Interviewer: The site on this target, a DUF1905 domain-containing protein from Microbacterium, mixes aromatic side chains with a glycine-rich loop and several charged residues. How does a nanobody cover the greasy parts without stranding polar groups away from water?

The target sequence is: MADPRLEVYRRDQVYPVRMIIEFDGDVFRWDAREDSAWFFTAVPPELSEEIREIPRPYRGFGSVRVRAQIGGSEWSTSIFPGSSGSYVLPLKKKVRDAESLVEGGPVSVRLEVLDG

The starting nanobody is: EVQLVESGGGLVQPGGSLRLSCAASGVTFFLFQMGWFRQAPGKGREFVATHESFGPNGRTNYADSVKGRFTISRDNAGNSVYLQMNSLRAEDTAVYYCLFDTLSDPEDVEEEAYWGQGTQVTVSS

The two are predicted to dock like this:
Amino acid sequence: MADPRLEVYRRDQVYPVRMIIEFDGDVFRWDAREDSAWFFTAVPPELSEEIREIPRPYRGFGSVRVRAQIGGSEWSTSIFPGSSGSYVLPLKKKVRDAESLVEGGPVSVRLEVLDG
Amino acid sequence: EVQLVESGGGLVQPGGSLRLSCAASGVTFFLFQMGWFRQAPGKGREFVATHESFGPNGRTNYADSVKGRFTISRDNAGNSVYLQMNSLRAEDTAVYYCLFDTLSDPEDVEEEAYWGQGTQVTVSS
């Protein structure tokens, strides 16, 4: 009945508020090498800027841990800084298969930013 | 096993130049980001520069203190990263560490980070 998205409403007195974003994007392919293809979707620039401003230790190259949800698939992963300052979400094969994601096709994503 | 080998450090006069290299071996994974941190005596480790290999034309980022003087680049195979350091100042004296941040296995994506052993850069008049 209640789903994880309602956690924010239950914590109106508790600070800090967990950041949850939702967006629609496209699946795109990136060929790092001829024998390995990677698939991603980009977090929109405005939402990427909001994520970048969350205070956290910035000792590495700036990946951000997230709980991702696409359709019925939910998993923990990271988003990575990409071109033009937008973060990118890697789309592993298990998720692509389960949610019928294809290169150039649409994807609807929910991300919960996790404390690092 | 992944191994990082740094080279190119040394002693140089103010205003001089050095070129640091970091070569990775044993890498069979996607090298997402490569870059440099530095640590001066008695101080914490400081970000210097990154080269992201993601996207059609990987992004570079620089610490404000080195912009315009340092240039990061990588080879076409993506297993080496370089730091061209020009107009060196005494404040650039530090041990320079390369850092490789990788994504393994496109089917079951995992992030791993590897640090080099460091190479000493000394800028002394």

Designer: All the structures and outcomes we discuss are computed predictions, and none comes from an experiment. Numbering runs sequentially along each chain, without an antibody scheme.

At the start, binder F30 and F54 lie against target W30, and binder F32 meets target F80 and P81. Binder Q33, F37, T50, L99 and D101 surround target F61, while L103, P106 and V109, in CDR3, gather around target W38. Each round is compared with the baseline, the best design so far.

Interviewer: Round one makes V to A at position 109 and E to N at position 111. How does that change binding?

Designer: It is predicted to erode binding. In the baseline's CDR3, V109 touches target W38, P90 and K92, and E111 rests on target F80. The variant cannot be placed reliably. Shorter side chains may cover this patch less well, but either mutation could be responsible.

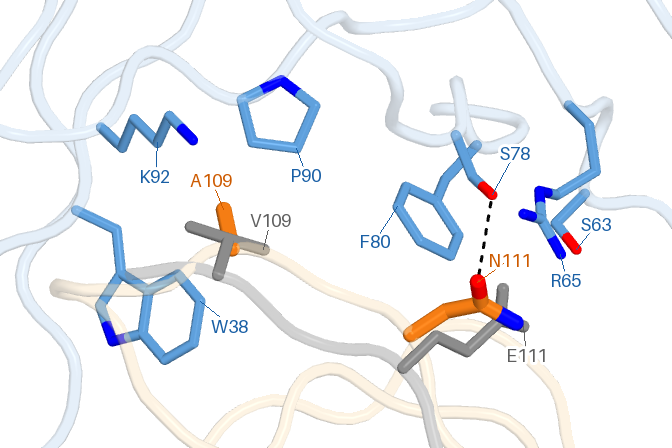
V to A at position 109 and E to N at position 111 appear near target W38, F80, P90 and K92, with old side chains gray, new ones orange and target residues blue. Only one of the repeated predictions is pictured each time, with dashes for its possible hydrogen bonds; only those that persist from model to model count as bonds in the text.

Interviewer: Would you rate R to H at position 59, with V to W at position 109, positive, negative or null for affinity?

Designer: Negative, as predicted here. Binder R59, in CDR2, only grazes target G82 through G85, whereas binder V109 sits against target W38 and P90. Tryptophan may be too bulky there, though no dependable complex emerges to show it, and the histidine may contribute.

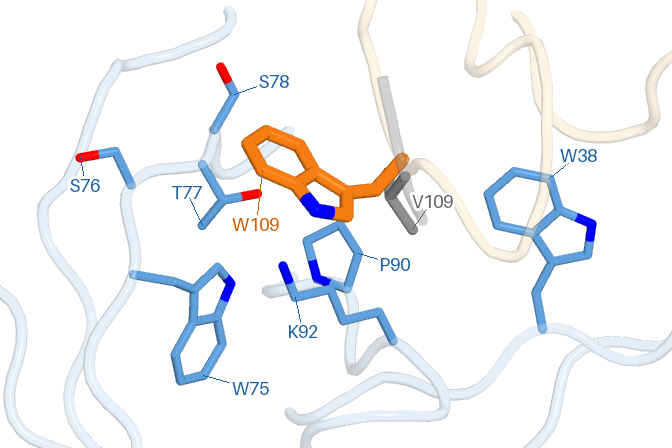
V to W at position 109 is shown with target W38, W75, P90 and K92.

Interviewer: With Q to P at position 33 and E to W at position 52, should the binder keep, gain or lose binding?

Designer: It is expected to lose binding. Q33, in CDR1, hydrogen-bonds to the backbone of target F61, and E52, in CDR2, leans on target P81. The variant's placement is uncertain. Proline cannot donate that hydrogen bond and tryptophan needs more room, so both are plausible causes.

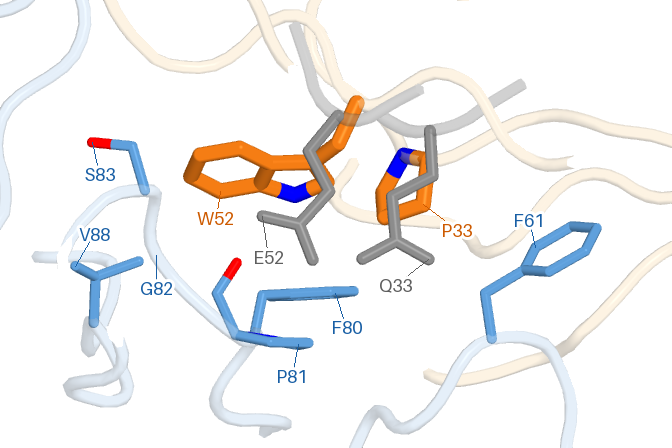
Q to P at position 33 and E to W at position 52 are shown with target F61, F80 and P81.

Interviewer: Does G to P at position 35, with R to K at position 59, favour binding or disfavour it?

Designer: The prediction disfavours it. Binder G35, at the end of CDR1, brushes target F61, and binder R59 has only its light contacts. No clear binding arrangement results. Lysine keeps the charge, so I suspect proline strains the nanobody's backbone, but the pair does not isolate that.

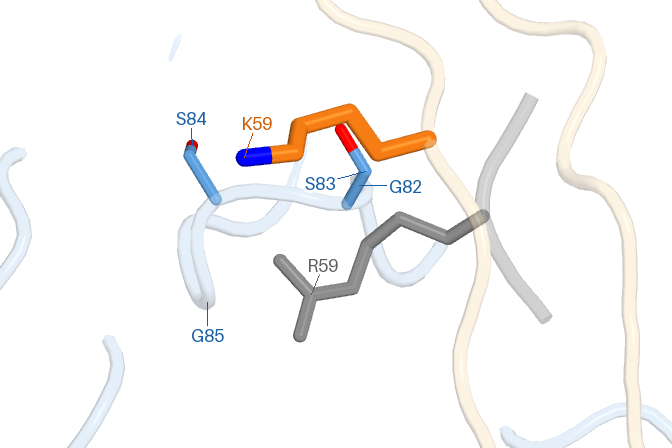
R to K at position 59 is shown with target G82, S83, S84 and G85.

Interviewer: Is F to Y at position 32, with S to N at position 53, likely to strengthen binding?

Designer: No, it is predicted to weaken it. F32, in CDR1, lies on target F80 and P81, while S53, in CDR2, skims target W30. The new contacts are unresolved. A hydroxyl might suit that nonpolar patch poorly, or the larger asparagine might crowd its neighbours.

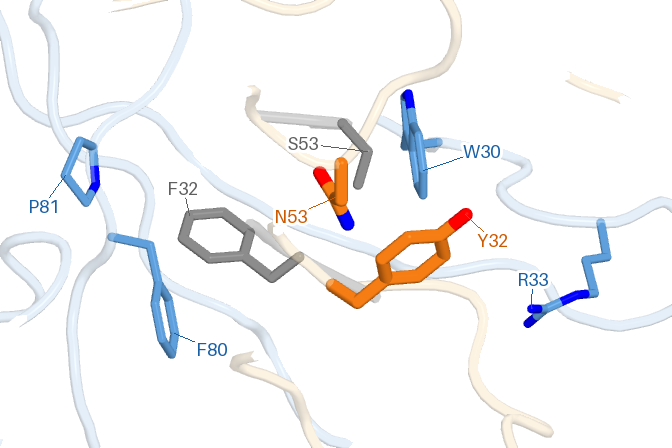
F to Y at position 32 and S to N at position 53 are overlaid on the earlier pose, near target W30, F80 and P81.

Interviewer: What do P to G at position 106 and D to E at position 108 do to binding?

Designer: They erode modelled binding. In CDR3, P106 rests on target W38 and D108 just reaches target K92. The variant has no trustworthy placement. Glycine may loosen the loop, although the longer acid could also matter.

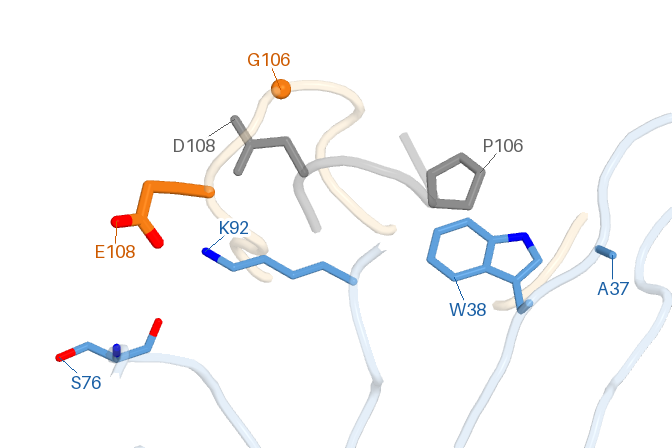
P to G at position 106 and D to E at position 108 are overlaid on the earlier pose, near target W38 and K92.

Interviewer: How do you rate L to E at position 103 on its own?

Designer: Negative for predicted affinity. Binder L103 lies against target W38 and F80, and with glutamate no convincing complex forms. The likely cost is pulling a charge out of water to face aromatic rings.

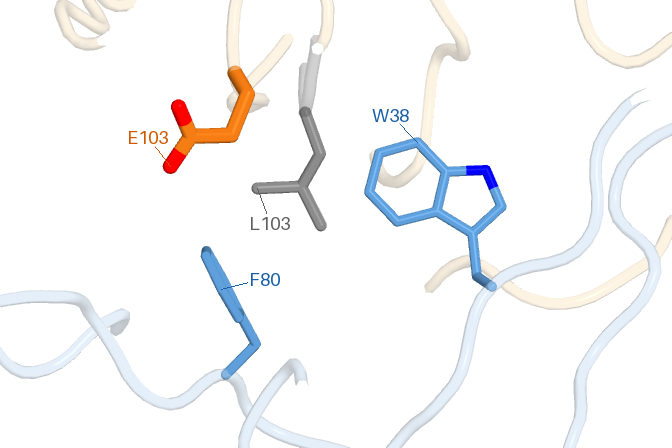
L to E at position 103 is overlaid on the earlier pose, beside target W38 and F80.

Interviewer: And does L to T at position 103 keep, gain or lose binding?

Designer: It is expected to lose binding. Where threonine would sit is unclear, but it is neutral, so charge cannot be the whole explanation at this position. Target W38 and F80 seem to need leucine's nonpolar reach.

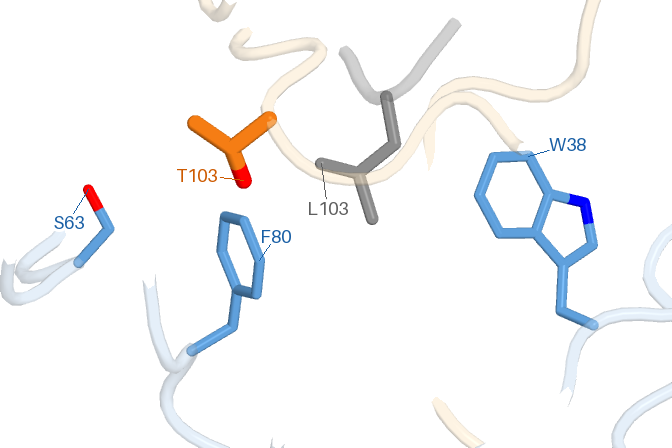
L to T at position 103 is overlaid on the earlier pose, beside target W38, S63 and F80.

Interviewer: Does F to P at position 29, with P to V at position 106, favour binding or disfavour it?

Designer: Neither, the prediction suggests, so the baseline stays. F29, in CDR1, only grazes target R33, while binder P106 rests on target W38. Neither replacement holds a consistent contact. The binder shifts, bringing its L99 onto target G60, while its E52 leaves target P81 and its E107 loses a backbone hydrogen bond to target K93. The contact at position 106 therefore looks dispensable, at least in this combination.

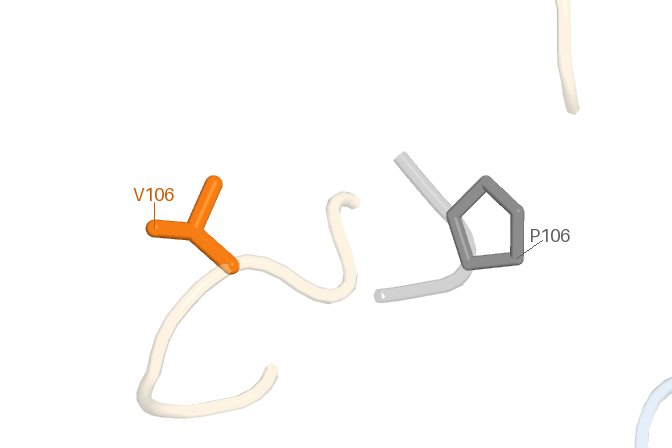
P to V at position 106 is shown with the old binder overlaid on the new pose and no target residue near enough to draw.

Interviewer: Is G to V at position 55, with E to Y at position 107, likely to strengthen binding?

Designer: No, weaker binding is predicted. G55, in CDR2, lightly meets target W30 and S83. Binder E107 lies against target K93 and pairs with its backbone. The variant's orientation is unsettled. Valine may hinder a turn, or the lysine may prefer an acidic neighbour.

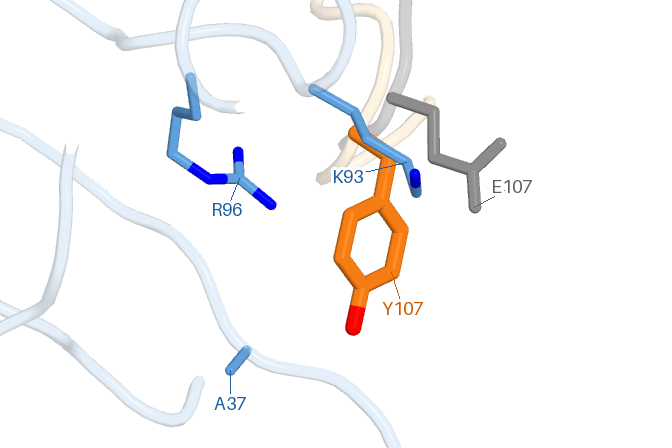
E to Y at position 107 is shown with target A37, K93 and R96.

Interviewer: Briefly, how does E to R at position 52 change binding?

Designer: It erodes computed binding. The binder's glutamate touches target P81, and the arginine variant cannot be positioned with confidence. Together with the earlier tryptophan variant, this suggests limited room, though charge reversal may also count.

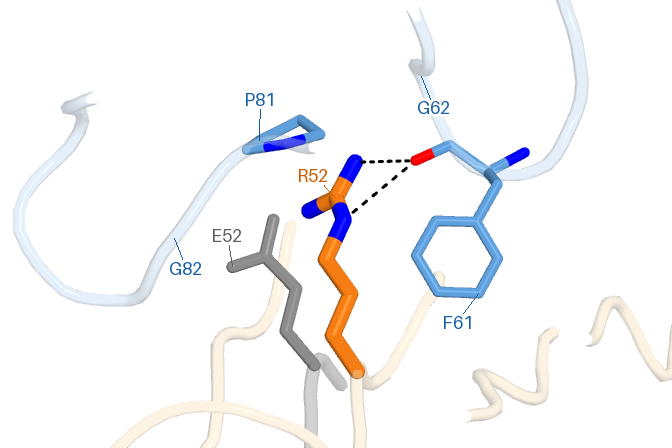
E to R at position 52 is shown with target F61, G62, P81 and G82.

Interviewer: Is F to T at position 29, with L to R at position 103, positive, negative or null?

Designer: Negative, the prediction says. No reliable new contacts are available. Binder F29 has little contact to lose, whereas binder L103 covers target W38 and F80. Arginine is the likelier culprit, given how glutamate and threonine fare at 103, but it is not isolated. The starting design remains the baseline.

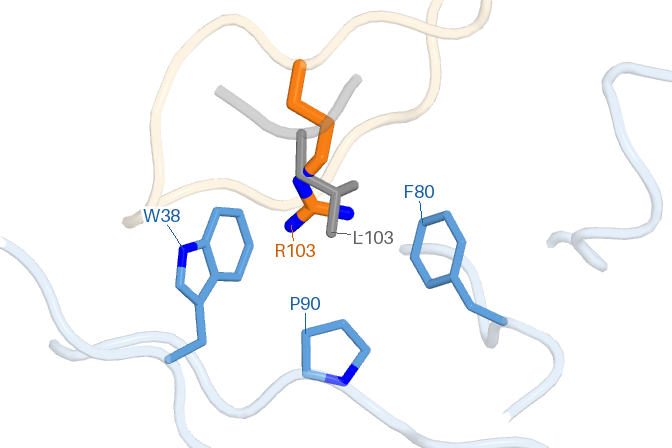
L to R at position 103 is shown with target W38, F80 and P90.

Interviewer: Should D to L at position 101 keep, gain or lose binding?

Designer: It is expected to gain binding, and it becomes the baseline. Both side chains at this CDR3 position touch target F61, but leucine presumably covers the ring without the cost of burying a charge.

The binder also moves. Its F32 reaches target G62, its Q33 hydrogen-bonds to the backbone of target G60, and its framework F37 meets target Y58. In exchange, binder F30 leaves target A32, binder E111 leaves target F80, and binder E107 loses its backbone bond to target K93.

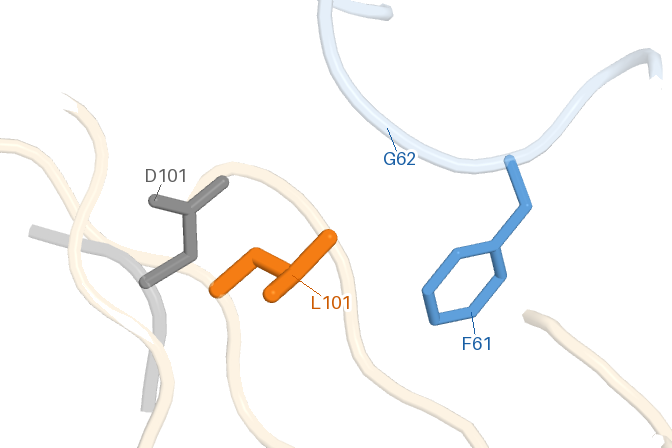
D to L at position 101 is shown with target F61 and G62.

Interviewer: With L101 carried forward, does E to P at position 111 favour binding or disfavour it?

Designer: It disfavours binding in the prediction. In this baseline, binder E111 hydrogen-bonds to both the backbone and the side chain of target S63. The variant finds no well-defined position. Proline cannot supply those side-chain bonds and may also distort CDR3.

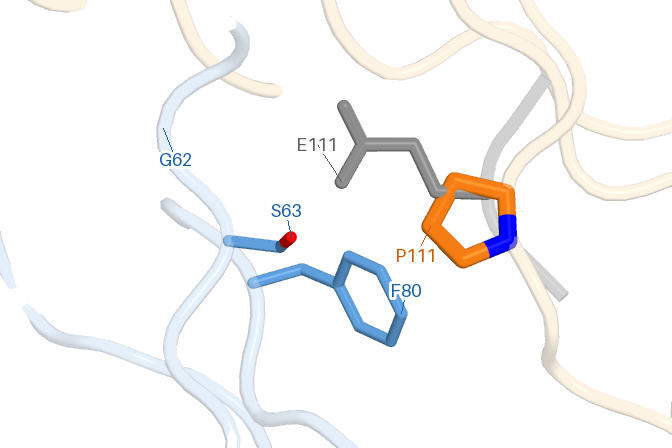
E to P at position 111 is shown with target G62, S63 and F80.

Interviewer: Is F to G at position 29, with V to P at position 109, likely to strengthen binding?

Designer: Yes, the predicted gain is large, and both mutations join the baseline. Binder F29 has no lasting target contact, while G29 brushes target W30 and W38. Binder V109 touches target F80 and P90, while P109 sits against target W38, P90 and K92.

The binder resettles, with framework F37 on target G60 and framework F47 on target R59 and G60. Packing is lost between binder F32 and target G62, binder Q33 and target F61, and binder F37 and target Y58. Proline may steady CDR3 and glycine may let CDR1 adjust, but neither can take the credit alone.

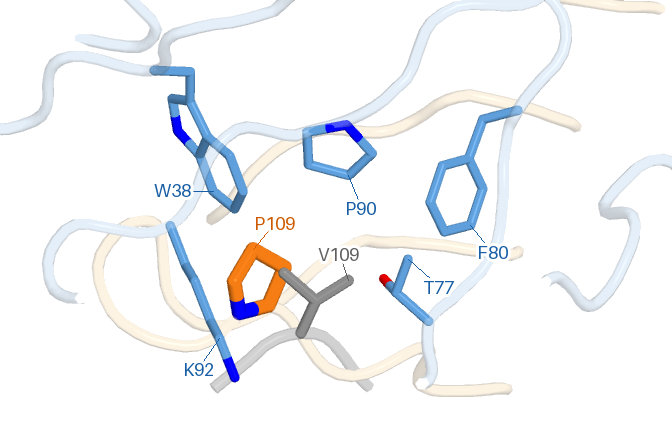
V to P at position 109 is shown with target W38, F80, P90 and K92.

Interviewer: Which design comes out best overall?

Designer: The one combining F to G at position 29, D to L at position 101 and V to P at position 109. It is predicted to bind far better than the start, with a confidently modelled interface.

Its sequence is: EVQLVESGGGLVQPGGSLRLSCAASGVTGFLFQMGWFRQAPGKGREFVATHESFGPNGRTNYADSVKGRFTISRDNAGNSVYLQMNSLRAEDTAVYYCLFLTLSDPEDPEEEAYWGQGTQVTVSS

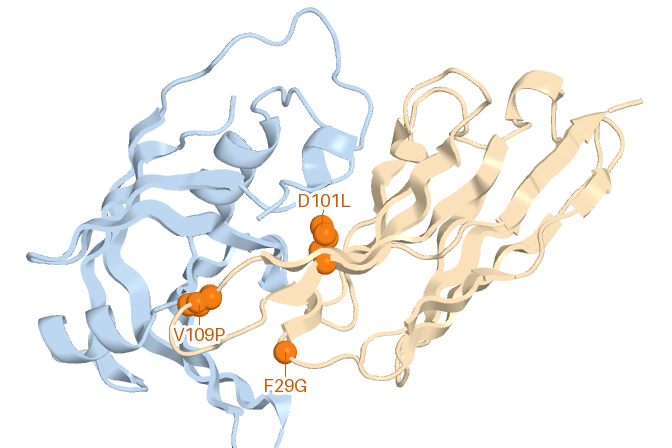
The whole final complex shows the target in pale blue, the binder in pale orange and the side chains that differ from the start as orange spheres.

Interviewer: So what does this target want from a binder?

Designer: The predictions favour nonpolar cover for its aromatic residues. The clearest cases are binder leucines at 101, against target F61, and at 103, against target W38 and F80. Binder F30, F32 and F54 extend that cover over target W30 and P81. Beside target P90, a compact proline at 109 is favoured when paired with glycine at 29.

Polar contacts complete the modelled interface. Binder Q33 bonds to the backbone of target G60 and G62, binder E111 to target S63, and the backbone of binder E107 to that of target K93. Binder R59 forms a salt bridge with target E49, though close to the like-charged target R52. Framework F37 and F47 lie along the target's glycine-rich loop.

The predictions argue against charged or small polar residues at binder position 103, arginine at 52 and proline at 111. Alanine or tryptophan at 109 and proline at 33 or 35 also look unfavourable, although that evidence comes only from paired mutations.